The target is a DUF4288 domain-containing protein from Rhodospirillales.

Target sequence: MTEFEVAVYNADVRACVADQRRHRDLSDDWADIHYIEIEADSEAQALDKAQRRYPDRRGYVIEAVTEVRAD

Starting nanobody, numbered sequentially along the chain: QVQLQESGGGLVQAGGSLRLSCAASGRDPSINAMGWFRQAPGKEREFVAAIFWKSGRTYDADSVKGRFAISRDNAKNTVYLQMNSLKPEDTAVYYCAAGPYISKASGSRENAYWGQGTQVTVSS

All structures and binding changes here are computational predictions, with nothing measured at the bench.

Q: In the nanobody, F52 of CDR2 rests on target Y35, I36 and E37, while S106 of CDR3 grazes target D29. How would F to N at position 52, with S to G at 106, change the interaction?

A: It is predicted to weaken it greatly, so the starting nanobody remains the parent sequence, the best design so far. The mutant has no reliable pose. Losing an aromatic ring against the target's strand may be costly.

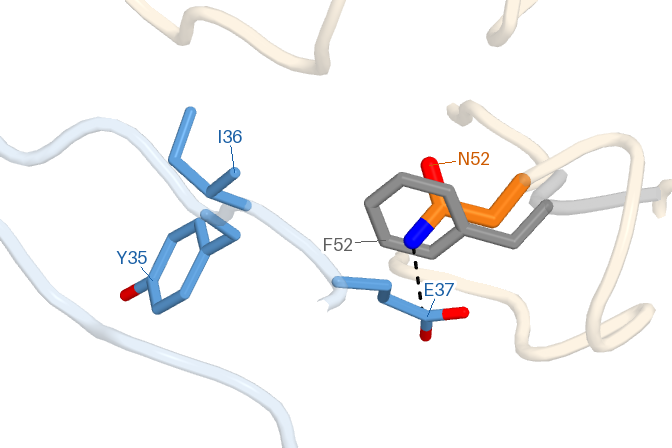
F to N at position 52 beside target Y35, I36 and E37, with the old side chain gray, the new one orange and target residues blue. Here and below, any dashes link polar atoms that lie close in one sampled model; only those that persist from model to model count as bonds in the text.

Q: In CDR2, S55 hydrogen bonds to target E37, R57 forms a salt bridge with target E5, and both touch target V68. What is the effect of S to R at position 55 plus R to K at 57?

A: Strongly unfavourable: predicted binding suffers. K57 keeps the salt bridge but leaves V68, and R55 lies against target E3, V68 and A70. Both S55's and binder N32's hydrogen bonds to E37 disappear, suggesting that arginine is too long for this spot.

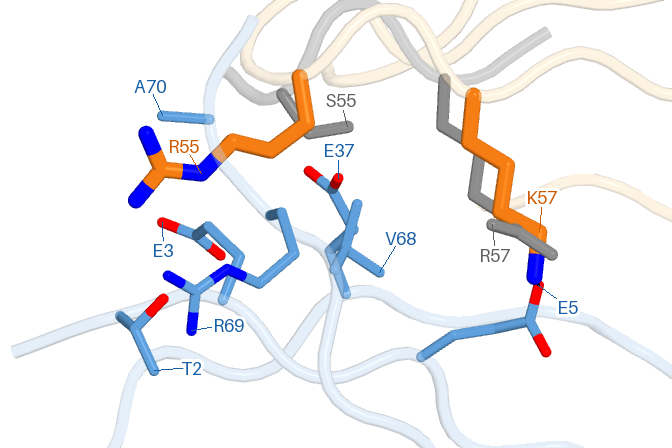
S to R at 55 and R to K at 57, among target residues including E3, E5, E37 and V68.

Q: Does F to L at position 52, with S to G at 55, enhance binding? Both original residues contact target E37.

A: No, predicted binding falls sharply, and the mutant cannot be placed with confidence. Leucine is hydrophobic but lacks a flat ring, and glycine has no hydroxyl to offer E37. Either loss could matter.

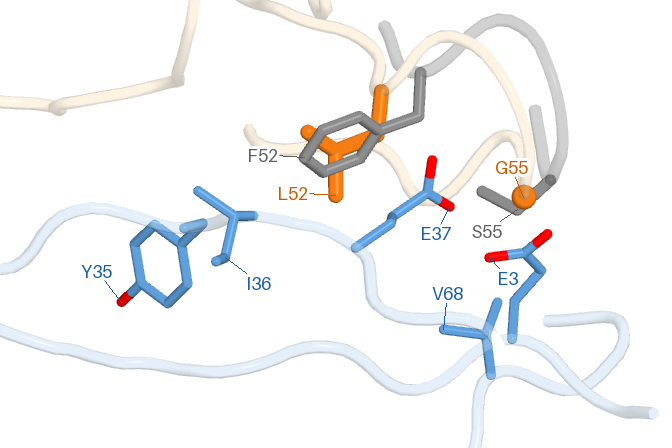
F to L at 52 and S to G at 55, with target E3, Y35, I36, E37 and V68.

Q: N32 in CDR1 hydrogen bonds to target E37. E110 in CDR3 hydrogen bonds to target S27, W30 and H34, but sits near the similarly charged D29. How would N to R at position 32 and E to S at 110 change the interaction?

A: It likely wouldn't change it, by this prediction, and the parent sequence stays. R32 only brushes E37, and S110 only brushes D29. Relief from charge repulsion may offset the lost hydrogen bonds.

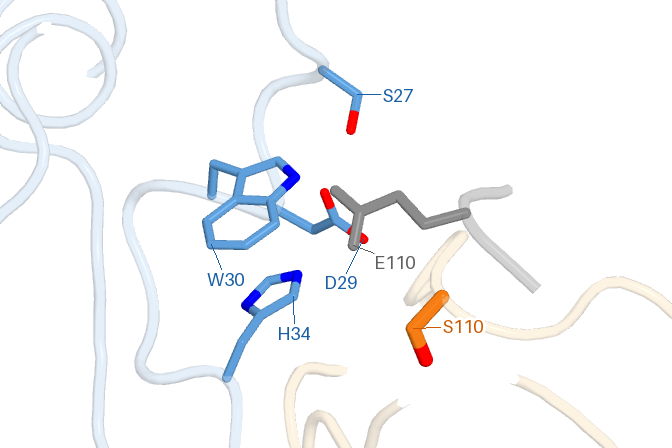
E to S at 110, with target S27, D29, W30 and H34.

Q: S103 in CDR3 sits against target H34. What is the effect of S to H at position 103, combined with F to N at 52 over the target's Y35 to E37 strand?

A: Very unfavourable: computed binding suffers, and no dependable pose emerges. Histidine could crowd H34, but the ring at 52 is gone too, so the cause is unclear.

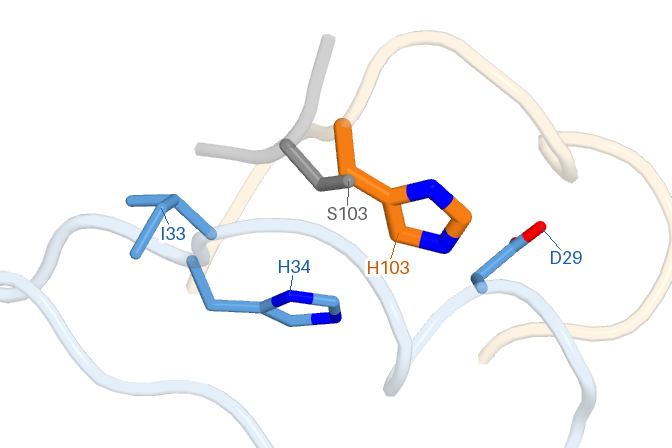
S to H at 103, overlaid on the parent's pose near target D29, I33 and H34.

Q: Does S to N at position 103, next to target H34, enhance binding when paired with S to I at 108, where serine skims target D29?

A: No, it greatly reduces predicted binding. N103 hydrogen bonds to H34 and D29's backbone, and binder K104 gains contacts with target I33 and Y35. However, I108 finds no lasting partner, and binder N32 loses its bond to target E37. The contacts do not readily explain so large a drop.

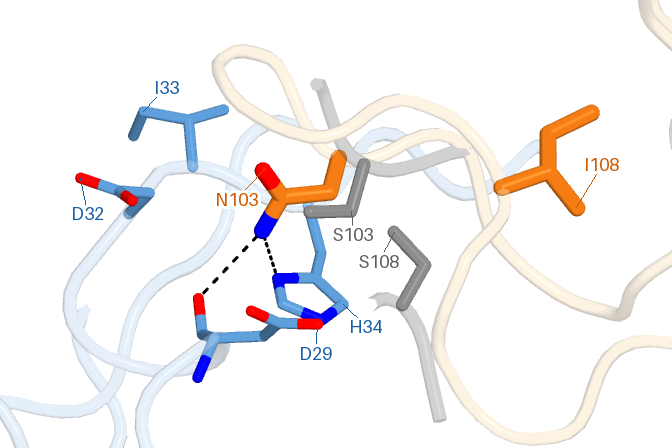
S to N at 103 and S to I at 108, with target D29, D32, I33 and H34.

Q: F52 covers target Y35 to E37, and R109 in CDR3 lies near another positive charge, target R22. How would F to Y at position 52 and R to S at 109 change the interaction?

A: The prediction is a much weaker interaction, with no trustworthy pose. Removing a repulsion should help in principle, so perhaps tyrosine's hydroxyl fits poorly, or R109 has a less obvious role.

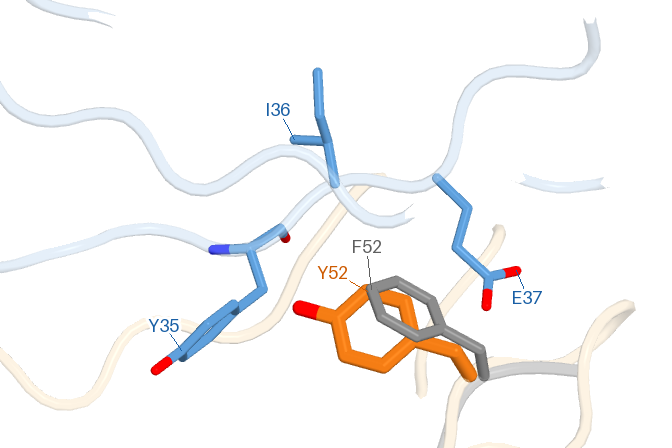
F to Y at 52, overlaid on the parent's pose beside target Y35, I36 and E37.

Q: R57 pairs with target E5 and touches V68, while Y101 in CDR3 nestles against target W30, H34 and I36. What is the effect of R to G at position 57 and Y to A at 101?

A: Unfavourable: modelled binding suffers. G57 has no consistent contact, and A101 reaches only H34. Losing a salt bridge and much aromatic packing probably accounts for it.

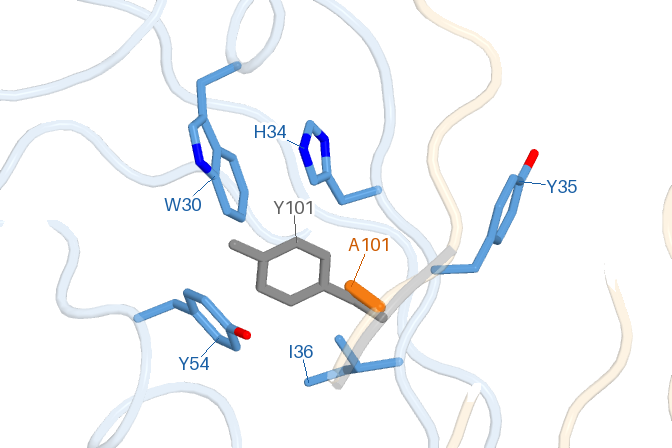
Y to A at 101, with target W30, H34, Y35, I36 and Y54.

Q: Does F to A at position 52, with Y to F at 101, enhance binding? Together the original rings cover target W30 and H34 through E37.

A: No, predicted binding is far weaker. F101 keeps the tyrosine's packing and binder I102 gains contact with target Y35, but A52 scarcely reaches E37, and binder N32 loses its bond there. Position 52 looks the likelier cause.

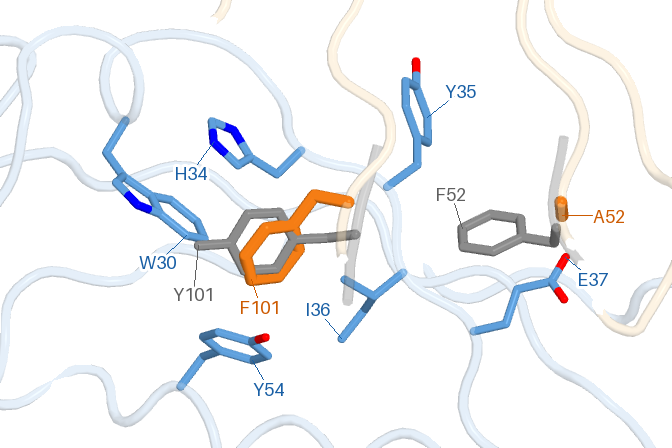
Y to F at 101 and F to A at 52, with target W30, H34 through E37, and Y54.

Q: I102 in CDR3 makes a backbone-to-backbone hydrogen bond with target Y35, which F52 also touches. How would F to V at position 52 and I to T at 102 change the interaction?

A: It would weaken it severely in the model, leaving the pose uncertain. Threonine can make the same backbone bond, so suspicion falls on the small valine, though neither substitution is tested alone.

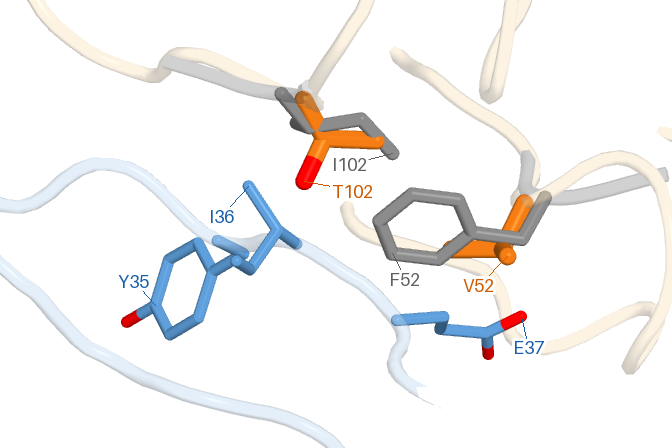
F to V at 52 and I to T at 102, overlaid on the parent's pose by target Y35, I36 and E37.

Q: P100 in CDR3 just grazes target I36, and E110 bonds to target S27, W30 and H34 near the acidic D29. What is the effect of P to K at position 100 with E to S at 110?

A: Favourable: predicted binding improves, and this mutant becomes the parent sequence. K100 lies against I36, S110 hydrogen bonds to D29 and H34, and binder Y101 now touches and hydrogen bonds to target Y54. Replacing proline may let the loop settle, while serine removes a charge conflict. The earlier mutant with S110 was neutral, so the combination may matter.

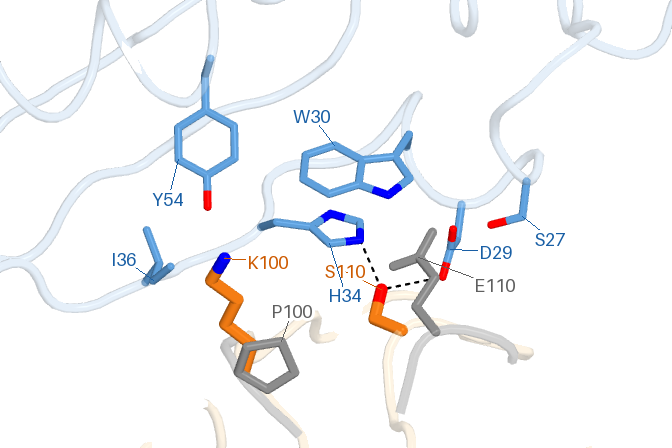
E to S at 110 and P to K at 100, with target S27, D29, W30, H34, I36 and Y54.

Q: In this parent sequence, K54 of CDR2 touches target E3, and K100 touches target I36. Does K to V at position 54, with K to R at 100, enhance binding?

A: No, computed binding drops steeply, with no convincing pose. Valine removes a positive charge beside an acidic residue, and arginine's broader tip may fit less well at 100.

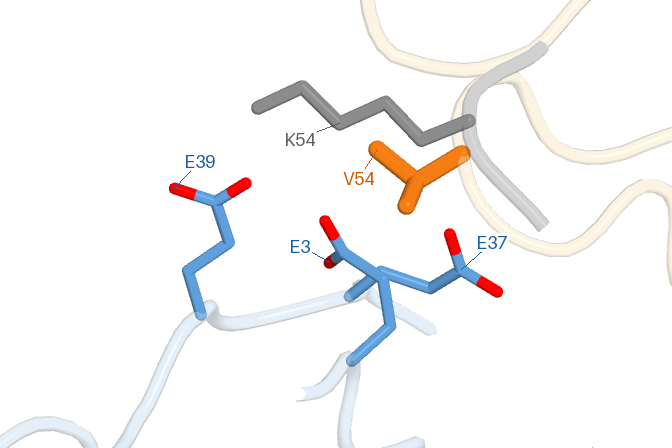
K to V at 54, overlaid on the parent's pose near target E3, E37 and E39.

Q: Y59 in CDR2 leans on target E5 and Y35 and hydrogen bonds to E5, while S108 now hydrogen bonds to target D29. How would Y to D at position 59 and S to A at 108 change the interaction?

A: It is expected to weaken it drastically, and the pose is unresolved. Aspartate would put a negative charge near E5 in place of a ring, a plausible cause, and alanine lacks serine's hydroxyl.

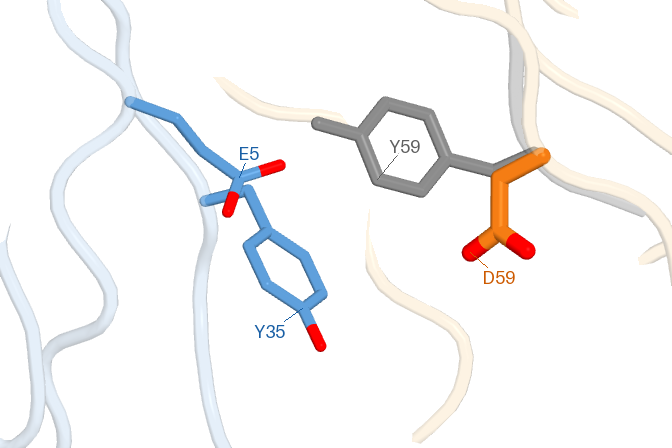
Y to D at 59, overlaid on the parent's pose with target E5 and Y35.

Q: S106 has no persistent target contact, and S108 bonds to target D29. What is the effect of S to K at position 106 and S to G at 108?

A: Favourable: modelled binding improves, and both substitutions join the parent sequence. Each new residue only skims D29, and binder S110 loses its bonds to it. However, binder A105 and R109 gain contact with D29, and S103 hydrogen bonds to target I33's backbone. Glycine may let CDR3 reseat itself, with lysine adding attraction to this acidic region.

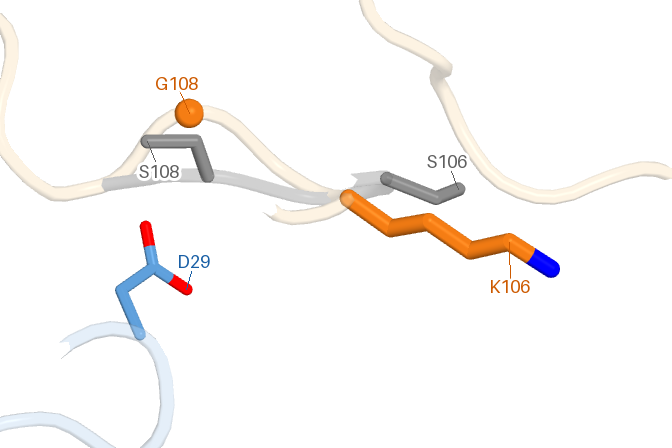
S to G at 108 and S to K at 106, near target D29.

Q: R57 makes its salt bridge with target E5. R109, still near target R22, now touches S27 and D29 and bonds to D29 through its backbone. Does R to L at position 57, with R to Y at 109, enhance binding?

A: No, it reduces predicted binding. L57 still touches target E5 and V68 without the salt bridge, and Y109 hardly meets D29. Binder S55 gains contact with target E3, but K100, Y101 and S103 all lose interactions. Removing positive charge from this acidic interface probably contributes.

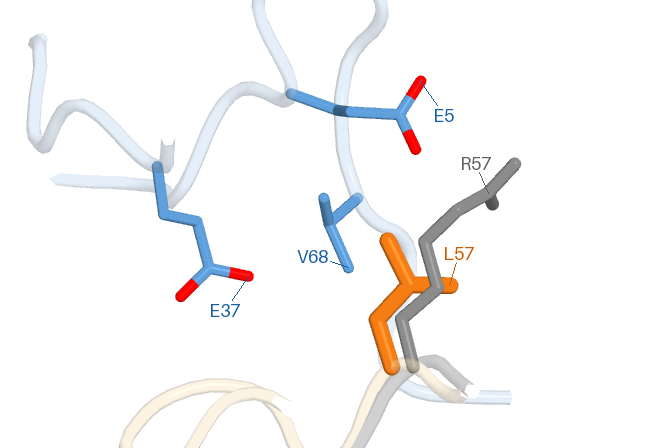
R to L at 57, with target E5, E37 and V68.

Q: G108 lightly touches target D29, and S110 hydrogen bonds to target H34. How would G to A at position 108 and S to G at 110 change the interaction?

A: It would weaken it greatly, according to the prediction. Both new residues merely brush D29. Binder K54 gains a salt bridge with target E39, but the H34 bond goes, as do hydrogen bonds from binder N32 and Y101 and the packing of K100. These small substitutions may shift the whole loop.

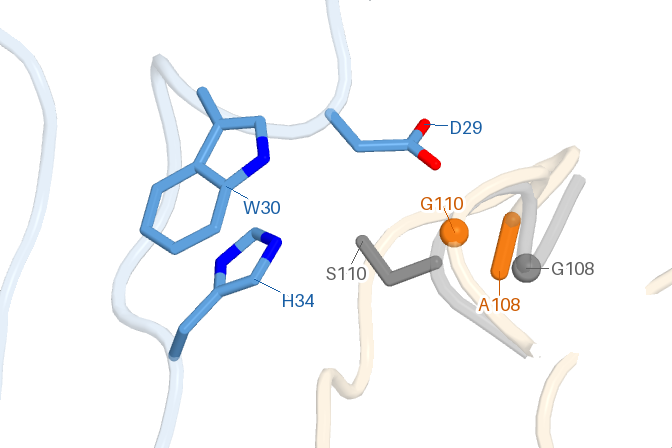
S to G at 110 and G to A at 108, with target D29, W30 and H34.

Q: F52 lies over target Y35 to E37, and S103 touches target H34 and bonds to I33's backbone. What is the effect of F to Y at position 52 and S to N at 103?

A: Strongly unfavourable: predicted binding suffers, and no credible pose is found. Both substitutions add bulk where space may be tight, and each has appeared in another much weaker mutant.

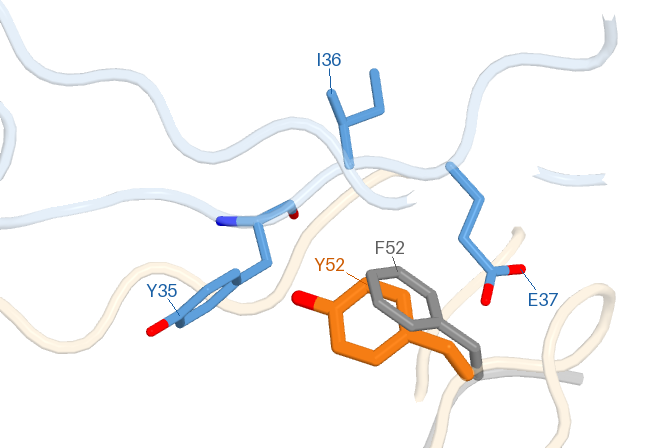
F to Y at 52, overlaid on the parent's pose against target Y35, I36 and E37.

The best design carries P to K at 100, S to K at 106, S to G at 108 and E to S at 110. It is predicted to bind better than the start, with a confidently modelled interface.

Final sequence: QVQLQESGGGLVQAGGSLRLSCAASGRDPSINAMGWFRQAPGKEREFVAAIFWKSGRTYDADSVKGRFAISRDNAKNTVYLQMNSLKPEDTAVYYCAAGKYISKAKGGRSNAYWGQGTQVTVSS

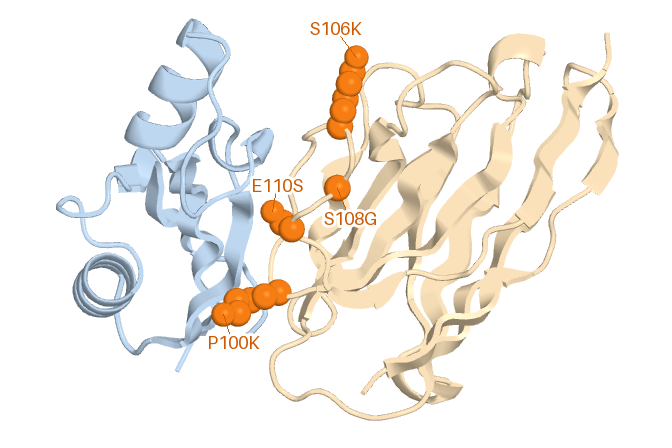
The final complex, with the target pale blue, the binder pale orange and side chains that differ from the start shown as orange spheres.

The predictions favor a binder that covers the target's H34 to E37 strand with aromatic rings: phenylalanine at 52 and tyrosine at 101, alongside the backbone bond from 102. Every mutant replacing F52 fares far worse, though each also carries a second substitution. Toward target E3, E5 and E37, they favor positive K54 and R57, the ring and hydroxyl of Y59, and a small hydrogen-bonding serine at 55.

In CDR3, the preferred combination is lysine at 100 and 106, glycine at 108, arginine at 109 and serine at 103 and 110. The predictions argue against negative charge near target E5 or D29, extra bulk at binder positions 55 and 103, and stripping away the rings and positive charges that hold the interface together.